# Mutations in a minibinder against a bacterial antitoxin

A lone tryptophan, flanked by two leucines, marks one edge of the site considered here on the target, a bacterial antitoxin. The site is mostly helical and mixes nonpolar side chains with polar and charged ones. All structures and binding effects below are computed, and none is measured.

Target sequence: MSTMVTVHFPKTVYQRLQQQAKVLKKPVDDIVVQTVQRGLPLWLDIIPPDFERDLAQLDKLSAAQLRKIAGHKLAGIKQRKLDELLQKNSDGTLTSKEAVRLDAIHLEANLLMLKKAKALALLKDKGHKPPPSKRRG

Starting binder, 78 residues: MSEELEDLSSSEKVIKLWKLMEESIIEAKENKGSKEEMKKTQEKYEEKFVELFSDSFGDDDIEELIEDMRRNLKRVIR

Predicted complex (target, then binder):
Amino acid sequence: MSTMVTVHFPKTVYQRLQQQAKVLKKPVDDIVVQTVQRGLPLWLDIIPPDFERDLAQLDKLSAAQLRKIAGHKLAGIKQRKLDELLQKNSDGTLTSKEAVRLDAIHLEANLLMLKKAKALALLKDKGHKPPPSKRRG
Amino acid sequence: MSEELEDLSSSEKVIKLWKLMEESIIEAKENKGSKEEMKKTQEKYEEKFVELFSDSFGDDDIEELIEDMRRNLKRVIR
Repeated sequence: MSTMVTVHFPKTVYQRLQQQAKVLKKPVDDIVVQTVQRGLPLWLDIIPPDFERDLAQLDKLSAAQLRKIAGHKLAGIKQRKLDELLQKNSDGTLTSKEAVRLDAIHLEANLLMLKKAKALALLKDKGHKPPPSKRRG
Repeated sequence: MSEELEDLSSSEKVIKLWKLMEESIIEAKENKGSKEEMKKTQEKYEEKFVELFSDSFGDDDIEELIEDMRRNLKRVIR
């Protein structure tokens, strides 16, 4: 099971990767994957700076503004696209471009989930009723 | 253990949710290829999520957020 992606390396970086592959007697592809895995946080640990600011701003919002955020849903078009891409992922028909799109939409959905969760928790802290969850999405 | 959840601020709950989602994905990767272990992982983290947020959300909101967590786990399963 693998996802194909094309990346550009500066020449000196790729030469270092090739040297490590030779020393360790492993394919260079394995060294690349291992190096990226070691250097990247999990995708959920990568918080966009704008999102961190958005979370902090929720502390300052009124109850009405928080209720609006708690009722937000991923746009219906994006939700359908996410479901479609997840099915293609399961079927093994996902292209490299579609994998990038899937990652982007999935991250957006998770960040929205976290923002909604904070808004709902803040409403509870303020003694307000949780907003109705049944909205057309 | 439930006592640790009682005094969490809204920001602390969000950070805990973020960490729960990370832990579920890591555990799912360790259990890749085993439907039985994956189902155990899903049930385990759904219970932790409900425990964390049961007093903050309505049932429909909890269900929606659980569906988001399930989508995260499907990405790991192929």

Mutations are always in the binder. Each variant is built from the reference, the best design up to that point, and is compared with it. Only an improvement replaces the reference.

## Ser11Asp, Glu22Ser and Ile25Met

Given aspartate in place of Ser11, serine in place of Glu22 and methionine in place of Ile25, the variant is expected to far surpass the starting design in binding the target. The start has no reliably placed complex, so there are no old contacts to compare.

All three positions lie in the binder's first helix. Asp11 forms a salt bridge with target Lys118, despite the like charge of target Asp59 nearby. Ser22 grazes target Leu44, and Met25 grazes target Asn110. The salt bridge may help fix the binder's position, but no mutation can be credited alone. This variant becomes the reference.

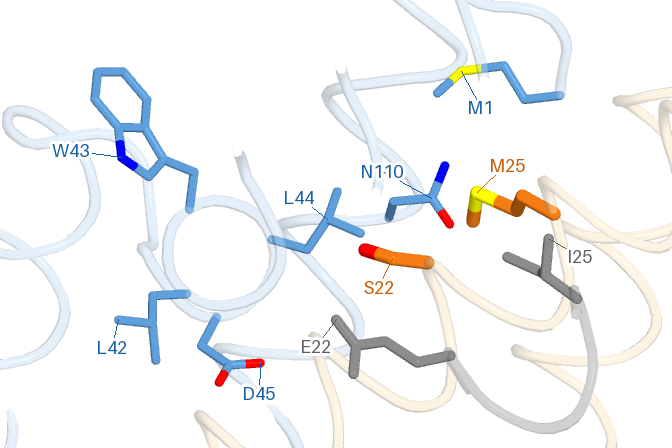
Serine in place of Glu22 and methionine in place of Ile25 near target Leu42, Trp43, Leu44 and Asn110, with old side chains gray, new ones orange and target residues blue. Each close-up shows one of several predicted models, with close polar atoms joined by dashes; some don't hold up in repeat predictions, and the text doesn't count them.

## Lys19Glu and Leu65Met

Glutamate in place of Lys19, with methionine in place of Leu65, makes predicted binding about the same. Position 19 loses a faint contact with target Asp45. In the third helix, Met65 keeps leucine's packing on target Met113, Lys116 and Ala117 but misses Leu120. The binder shifts, gaining a salt bridge from Arg71 to target Asp83 while its Trp18 leaves target Leu111. Gains and losses may cancel.

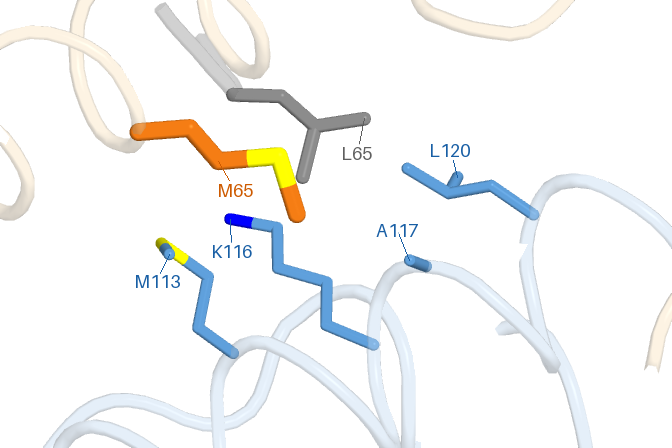
Methionine in place of Leu65, with target Met113, Lys116, Ala117 and Leu120.

## Leu8Tyr

Tyrosine in place of Leu8 is thought to leave the binder less able to bind the target. Neither side chain at this loop position holds a contact with the target, so any effect is probably indirect. The binder moves, its Arg75 comes off target His106, and its Arg71 approaches the like-charged target Lys73.

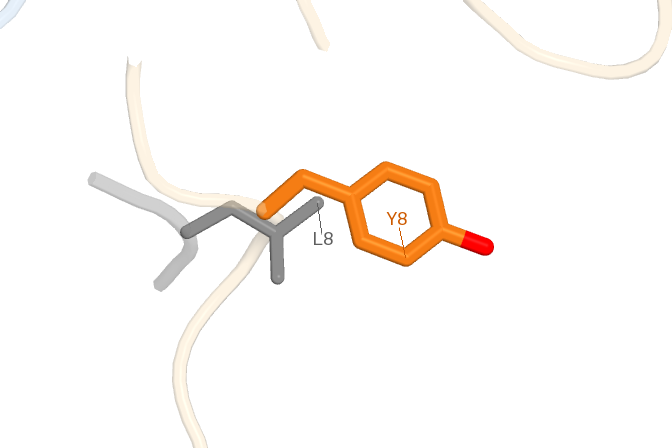
Tyrosine in place of Leu8, with no target residue near enough to draw.

## Asp68Met and Arg78Gln

Given methionine in place of Asp68 and glutamine in place of Arg78, the variant is expected to roughly equal the reference in binding. Position 68, in the third helix, gives up a salt bridge with target Lys116, keeps Met113 and adds packing on Ala109 and Asn110. The terminal residue trades a backbone hydrogen bond to target Asn89 for packing on Asn89 and Ser90. As the binder shifts, its Phe57 and Leu65 lose some nonpolar contacts, possibly offsetting the gains.

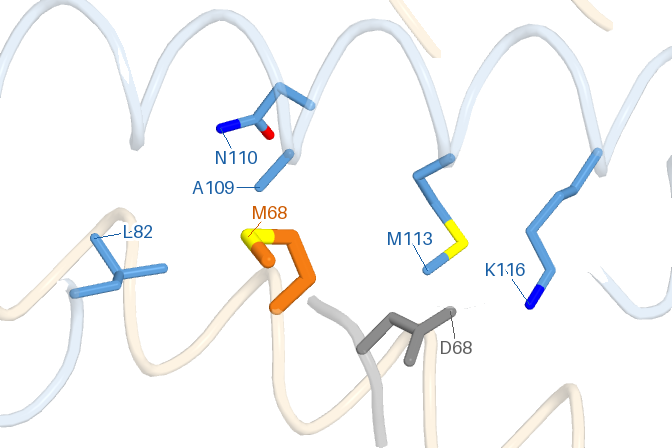
Methionine in place of Asp68, with target Ala109, Asn110, Met113 and Lys116.

## Val14Met

Methionine in place of Val14 makes modelled binding little different. Both residues pack from the first helix on target Leu114 and Lys118, and the longer methionine also reaches Ala117. However, binder Ser10 leaves target Leu122 and binder Leu17 leaves target Met113. There seems to be room for the extra length, but no net benefit.

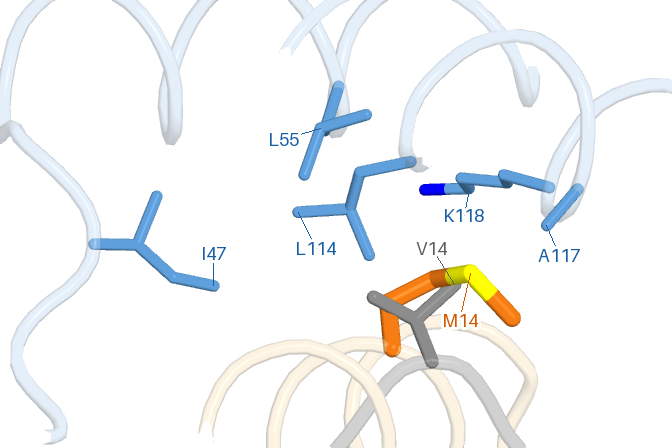
Methionine in place of Val14, with target Leu114, Ala117 and Lys118.

## Met25Val

Valine in place of Met25 is thought to leave the binder less able to bind. Methionine only brushes target Asn110, and valine brushes both Asn110 and Trp43. Binder Trp18 loses its hydrogen bond to the backbone of target Leu44. These small changes explain little, though a short, β-branched residue may suit this helical position less well.

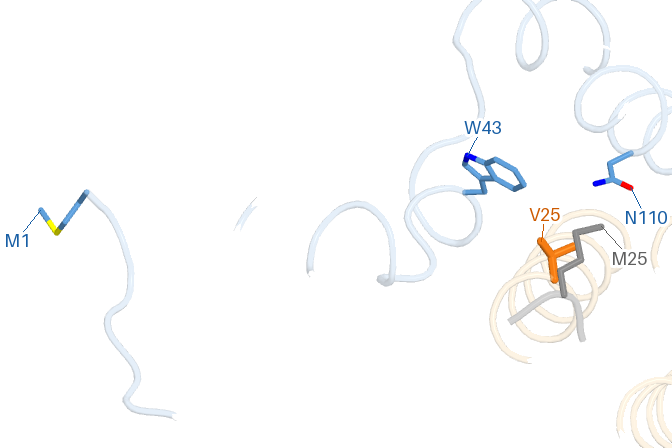
Valine in place of Met25, with target Trp43 and Asn110.

## Ser10Ala and Ile26Ala

Given alanine in place of both Ser10 and Ile26, the variant is expected to surpass the reference in binding. Ser10 packs on target Lys118 and Leu122, and Ala10 keeps only Leu122. Position 26 has no lasting target contact either way, while binder Ser22 now settles on target Leu42.

The contacts do not clearly explain the gain. Alanine favors helices and suits a leucine neighbor, so the pair may steady the first helix. Both mutations enter the reference.

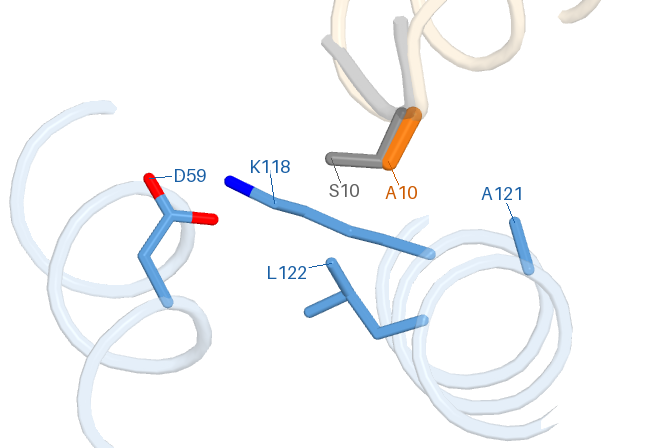
Alanine in place of Ser10, with target Lys118, Ala121 and Leu122.

## Ser22Lys and Val76Met

Lysine in place of Ser22, with methionine in place of Val76, makes predicted binding weaker. Position 22 moves from target Leu42 to Leu44, and position 76, in the third helix, loses its light touch on target His106. In the shifted complex, binder Met25 leaves target Asn110 and binder Phe57 leaves target Ala117. A long, charged side chain may sit poorly among the leucines, though either mutation could be responsible.

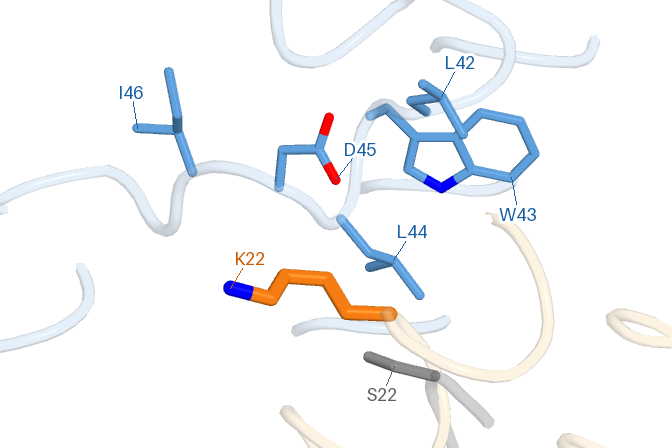
Lysine in place of Ser22, with target Leu42, Trp43 and Leu44.

## Ser22Leu, Arg75Thr and Ile77Leu

The variant with leucine in place of Ser22, threonine in place of Arg75 and leucine in place of Ile77 is thought to be less able to bind. Leu22 loses serine's contact with target Leu42. Arg75 stretches from the third helix across target Leu82, Leu86 and His106, whereas the shorter threonine misses Leu82. In the terminal loop, Ile77 packs on target Asn89 and Leu102, but leucine merely skims Asn89. All three positions cover less of the target, which plausibly accounts for the decline.

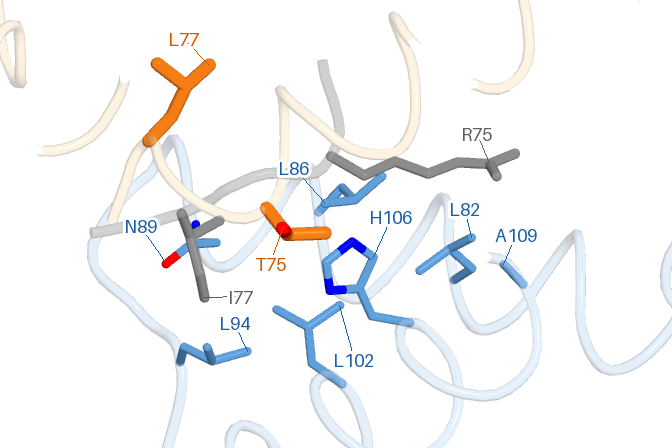
Threonine in place of Arg75 and leucine in place of Ile77, with target Leu82, Leu86, Asn89, Leu102 and His106.

## Lys19Leu, Met25Leu and Ile77Glu

Given leucine in place of both Lys19 and Met25, and glutamate in place of Ile77, the variant is expected to fall short of the reference in binding. Position 19 stays clear of the target. Leu25 loses methionine's packing on target Asn110, and Glu77 loses target Asn89 and Leu102, the latter a poor partner for a carboxylate. The binder also moves, and its Asn72 stops packing on target Ala109 and Asn110.

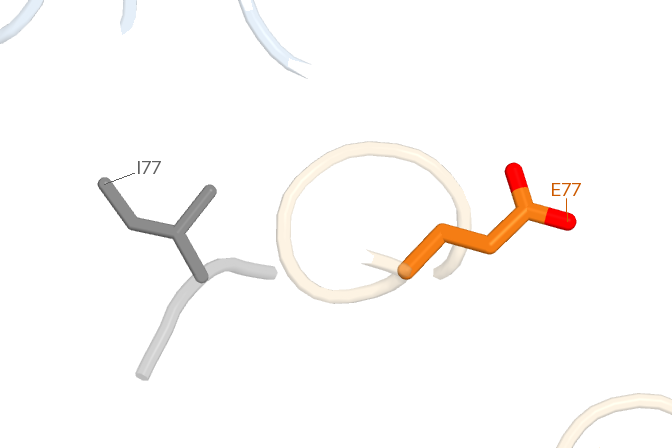
Glutamate in place of Ile77, with the old binder overlaid on the new pose and no target residue near enough to draw.

## Asp11Arg, Glu23Phe and Asp61Glu

Arginine in place of Asp11, phenylalanine in place of Glu23 and glutamate in place of Asp61 together make predicted binding much weaker. Arg11 pairs with target Glu52, replacing the salt bridge to target Lys118. Phe23 gains a marginal contact with target Leu44, and position 61 stays on target Leu120. Binder Ser22 and Met25 both lose their packing. The charge reversal beside target Lys118 is a likely contributor, although it is not isolated.

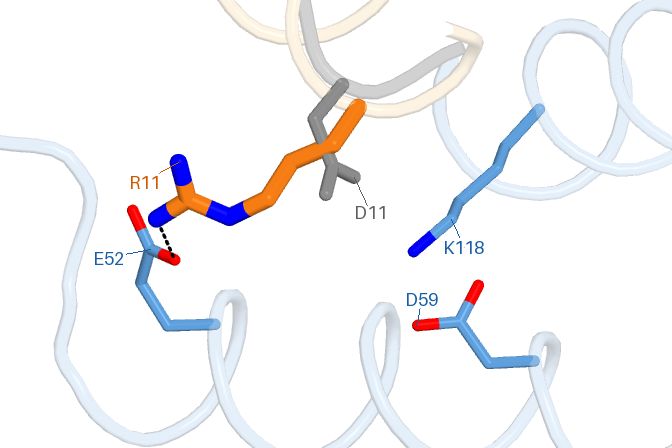
Arginine in place of Asp11, with target Glu52, Asp59 and Lys118.

## Met25Leu

Leucine in place of Met25, on its own, is thought to leave the binder far less able to bind. Methionine packs on target Asn110, while leucine only just reaches target His106. The binder shifts, taking its Ser22 off target Leu42 and its Asn72 out of packing with target Asn110. Since valine also does worse here, being nonpolar appears insufficient, and methionine's flexible, unbranched chain may be what fits.

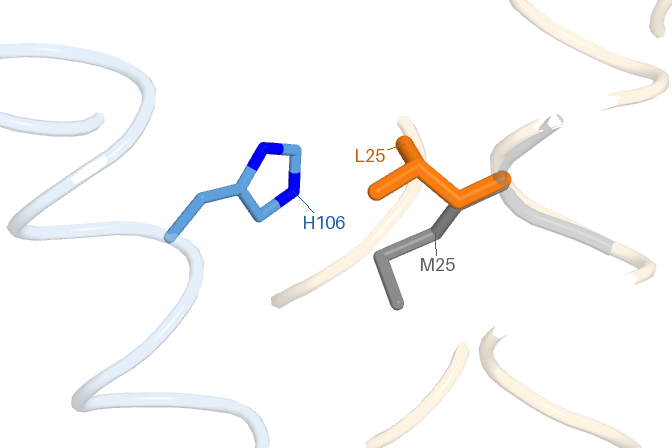
Leucine in place of Met25 near target His106, with the old binder overlaid on the new pose.

## Asp11Gln, Met25Ile and Phe57Tyr

Given glutamine in place of Asp11, isoleucine in place of Met25 and tyrosine in place of Phe57, the variant is expected to fall far short of the reference in binding. The salt bridge to target Lys118 becomes a neutral hydrogen bond, and Ile25 loses target Asn110. Loop residue Phe57 covers target Ala117, Leu120 and Ala121. In the shifted complex, tyrosine leaves both alanines, packing on target Leu120 and Leu123 and hydrogen-bonding to target Arg67. Each mutation could contribute.

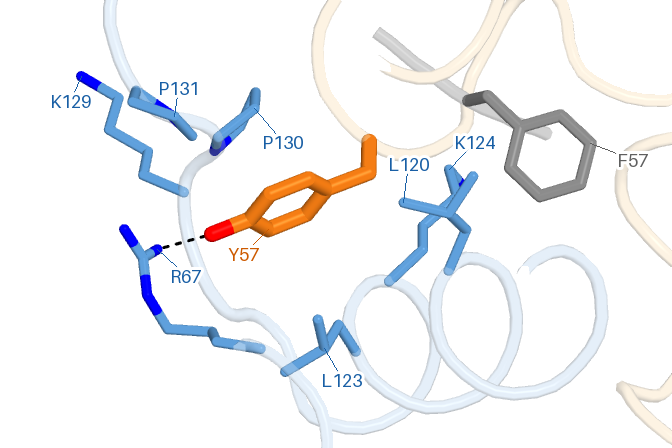
Tyrosine in place of Phe57, with target Arg67, Leu120 and Leu123.

## Trp18Thr, Ser54Trp and Asp68Ile

Threonine in place of Trp18, tryptophan in place of Ser54 and isoleucine in place of Asp68 make modelled binding about the same. Trp18, in the first helix, packs on target Trp43, Ile47 and Leu114, but threonine scarcely reaches Trp43 and Leu114. Position 54, a loop residue previously out of contact, grazes target Arg136. Ile68 keeps target Met113 and swaps the Lys116 salt bridge for packing on Ala109. That packing, plus a new salt bridge from binder Asp55 to target Lys124 as the binder moves, may compensate for the lost ring.

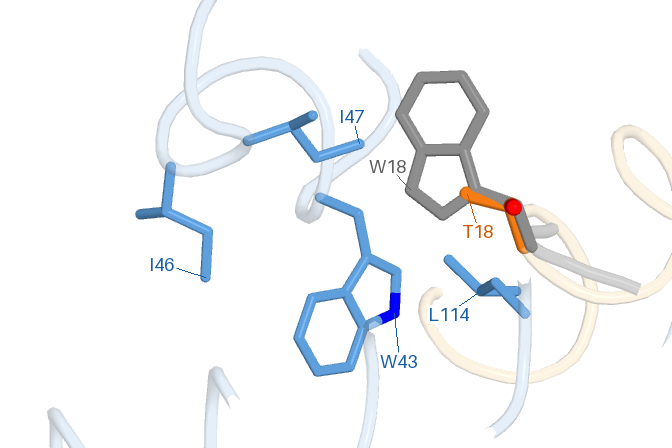
Threonine in place of Trp18, with target Trp43, Ile47 and Leu114.

## Met25Ser, Asp61Pro and Val76Ala

The variant with serine in place of Met25, proline in place of Asp61 and alanine in place of Val76 is thought to be less able to bind. Ser25 loses target Asn110, and Ala76 loses a faint contact with target His106. Pro61 leaves target Leu120 and just meets Pro132. Shorter side chains reach less of the target, and proline may disturb the third helix, where binder Asn72 loses several contacts as the pose changes.

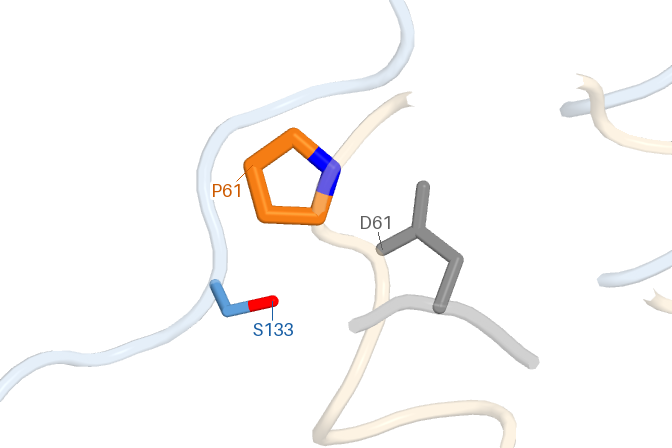
Proline in place of Asp61 near target Ser133, with the old binder overlaid on the new pose.

## Ser22Ala and Ile77Leu

Given alanine in place of Ser22 and leucine in place of Ile77, the variant is expected to fall short of the reference in binding. Position 22 slides from target Leu42 to Pro41. Leu77 again misses target Leu102 and only skims Asn89 and Ser90. The binder shifts, and its Met25 and Met69 lose packing. Even these conservative mutations seem to unsettle the fit, though their effects cannot be separated.

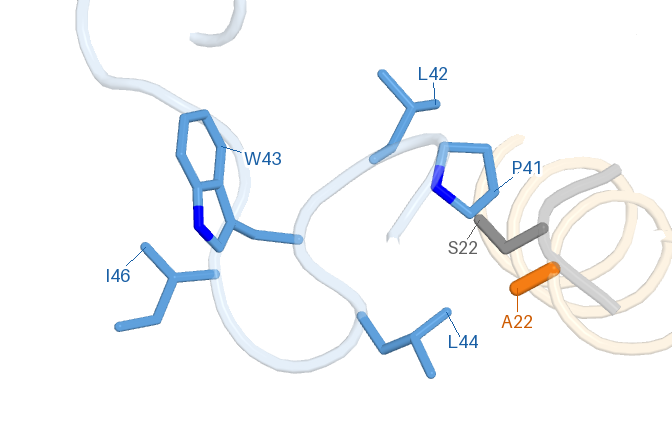
Alanine in place of Ser22, with target Pro41, Leu42 and Trp43.

## Phe57Tyr and Glu64Ser

Tyrosine in place of Phe57, with serine in place of Glu64, makes predicted binding weaker. Tyr57 keeps target Leu120 but again leaves Ala117 and Ala121, perhaps because its hydroxyl suits that nonpolar patch poorly. In the third helix, Ser64 offers target Lys116 a hydrogen bond where glutamate makes a salt bridge. The binder moves as well, and either mutation could explain the loss.

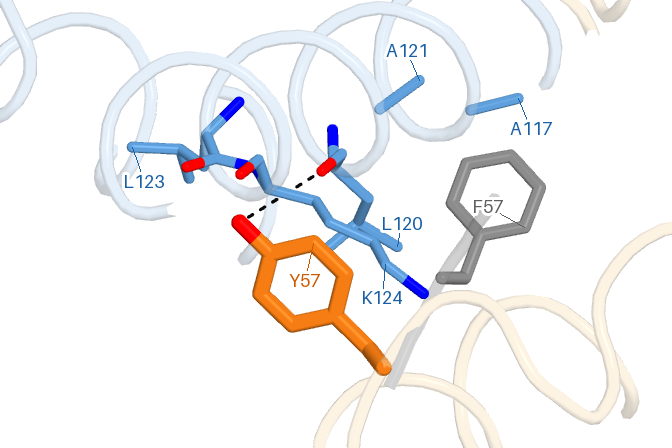
Tyrosine in place of Phe57, with target Ala117, Leu120 and Ala121.

## Asp68Met

Methionine in place of Asp68, on its own, is thought to leave the binder better able to bind. Aspartate packs on target Met113 and pairs with Lys116, whereas methionine lies on target Ala109 and Asn110. The binder resettles, with its Phe53 on target Ala117 and its Asp55 bridging to target Lys124.

Packing here seems worth more than the salt bridge, especially as binder Glu64 also pairs with target Lys116. The earlier even result includes glutamine at position 78 and lacks the two alanines, so the benefit may depend on context. Met68 joins the reference.

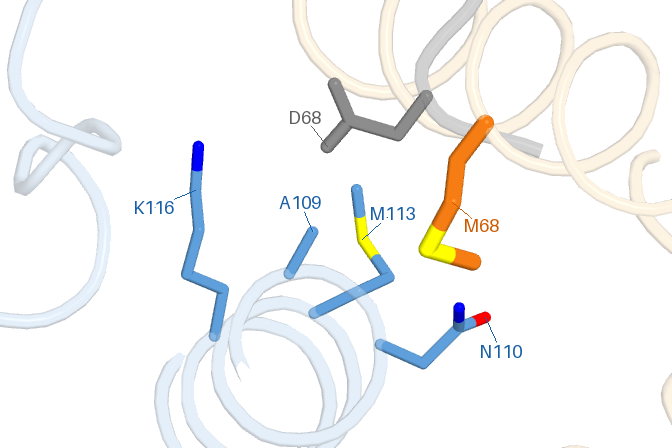
Methionine in place of Asp68, with target Ala109, Asn110, Met113 and Lys116.

## Phe57Trp

Given tryptophan in place of Phe57, the variant is expected to roughly equal the reference in binding. The larger ring keeps target Ala117 and Leu120 and adds Met113 and Lys116, and the residue makes a backbone hydrogen bond to target Arg136. Binder Ala10 leaves target Ala121, and binder Ser56 leaves target Leu120. More contact at one position brings no clear overall gain, and Phe57 stays.

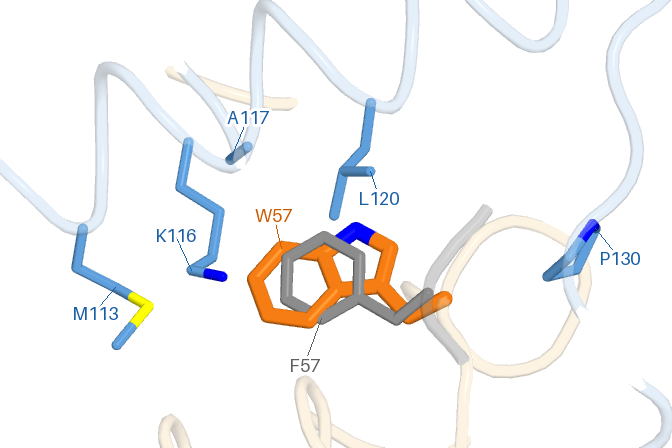
Tryptophan in place of Phe57, with target Met113, Lys116, Ala117 and Leu120.

## What the target wants from a binder

The best design carries Ala10, Asp11, Ser22, Met25, Ala26 and Met68. It is predicted to bind far better than the start, with a confidently modelled interface.

Final binder: MSEELEDLSADEKVIKLWKLMSESMAEAKENKGSKEEMKKTQEKYEEKFVELFSDSFGDDDIEELIEMMRRNLKRVIR

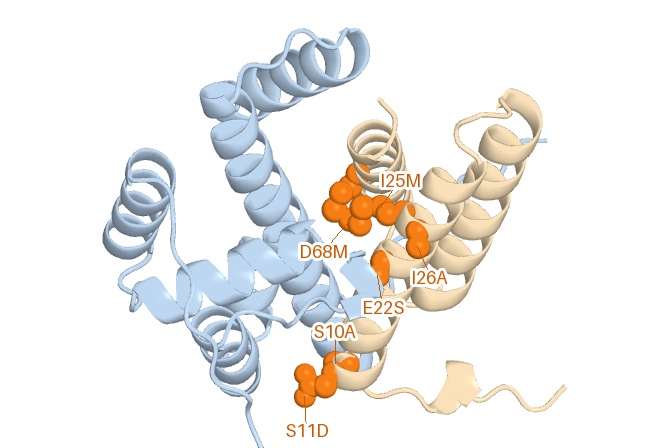
The whole final complex, with the target pale blue, the binder pale orange and side chains that differ from the start as orange spheres.

The predictions favor nonpolar cover along the target helix from Ala109 to Leu122. The binder supplies it with Ala10, Val14, Leu17, Trp18 and Met21 in its first helix, Phe53 and Phe57 in its middle, and Leu65 and Met68 in its third helix. Methionine at 14 and tryptophan at 57 are tolerated without gain. Binder position 25, which ends up on target Leu42, favors methionine over valine or leucine.

Around this core, the modelled interface pairs binder Asp11, Asp55 and Glu64 with target Lys118, Lys124 and Lys116, and binder Arg71 and Arg75 with target Asp83 and Asp103. Both arginines also lie across target Leu86, and binder Asn72 hydrogen-bonds to target His106 and Asn110.

The predictions argue against tyrosine at binder position 8 and branched side chains at 25. More tentatively, since these mutations come only in combinations, they disfavor removing the acid at 11 or 64, shortening Arg75, placing tyrosine at 57 or proline at 61, and replacing Ser22 or Ile77.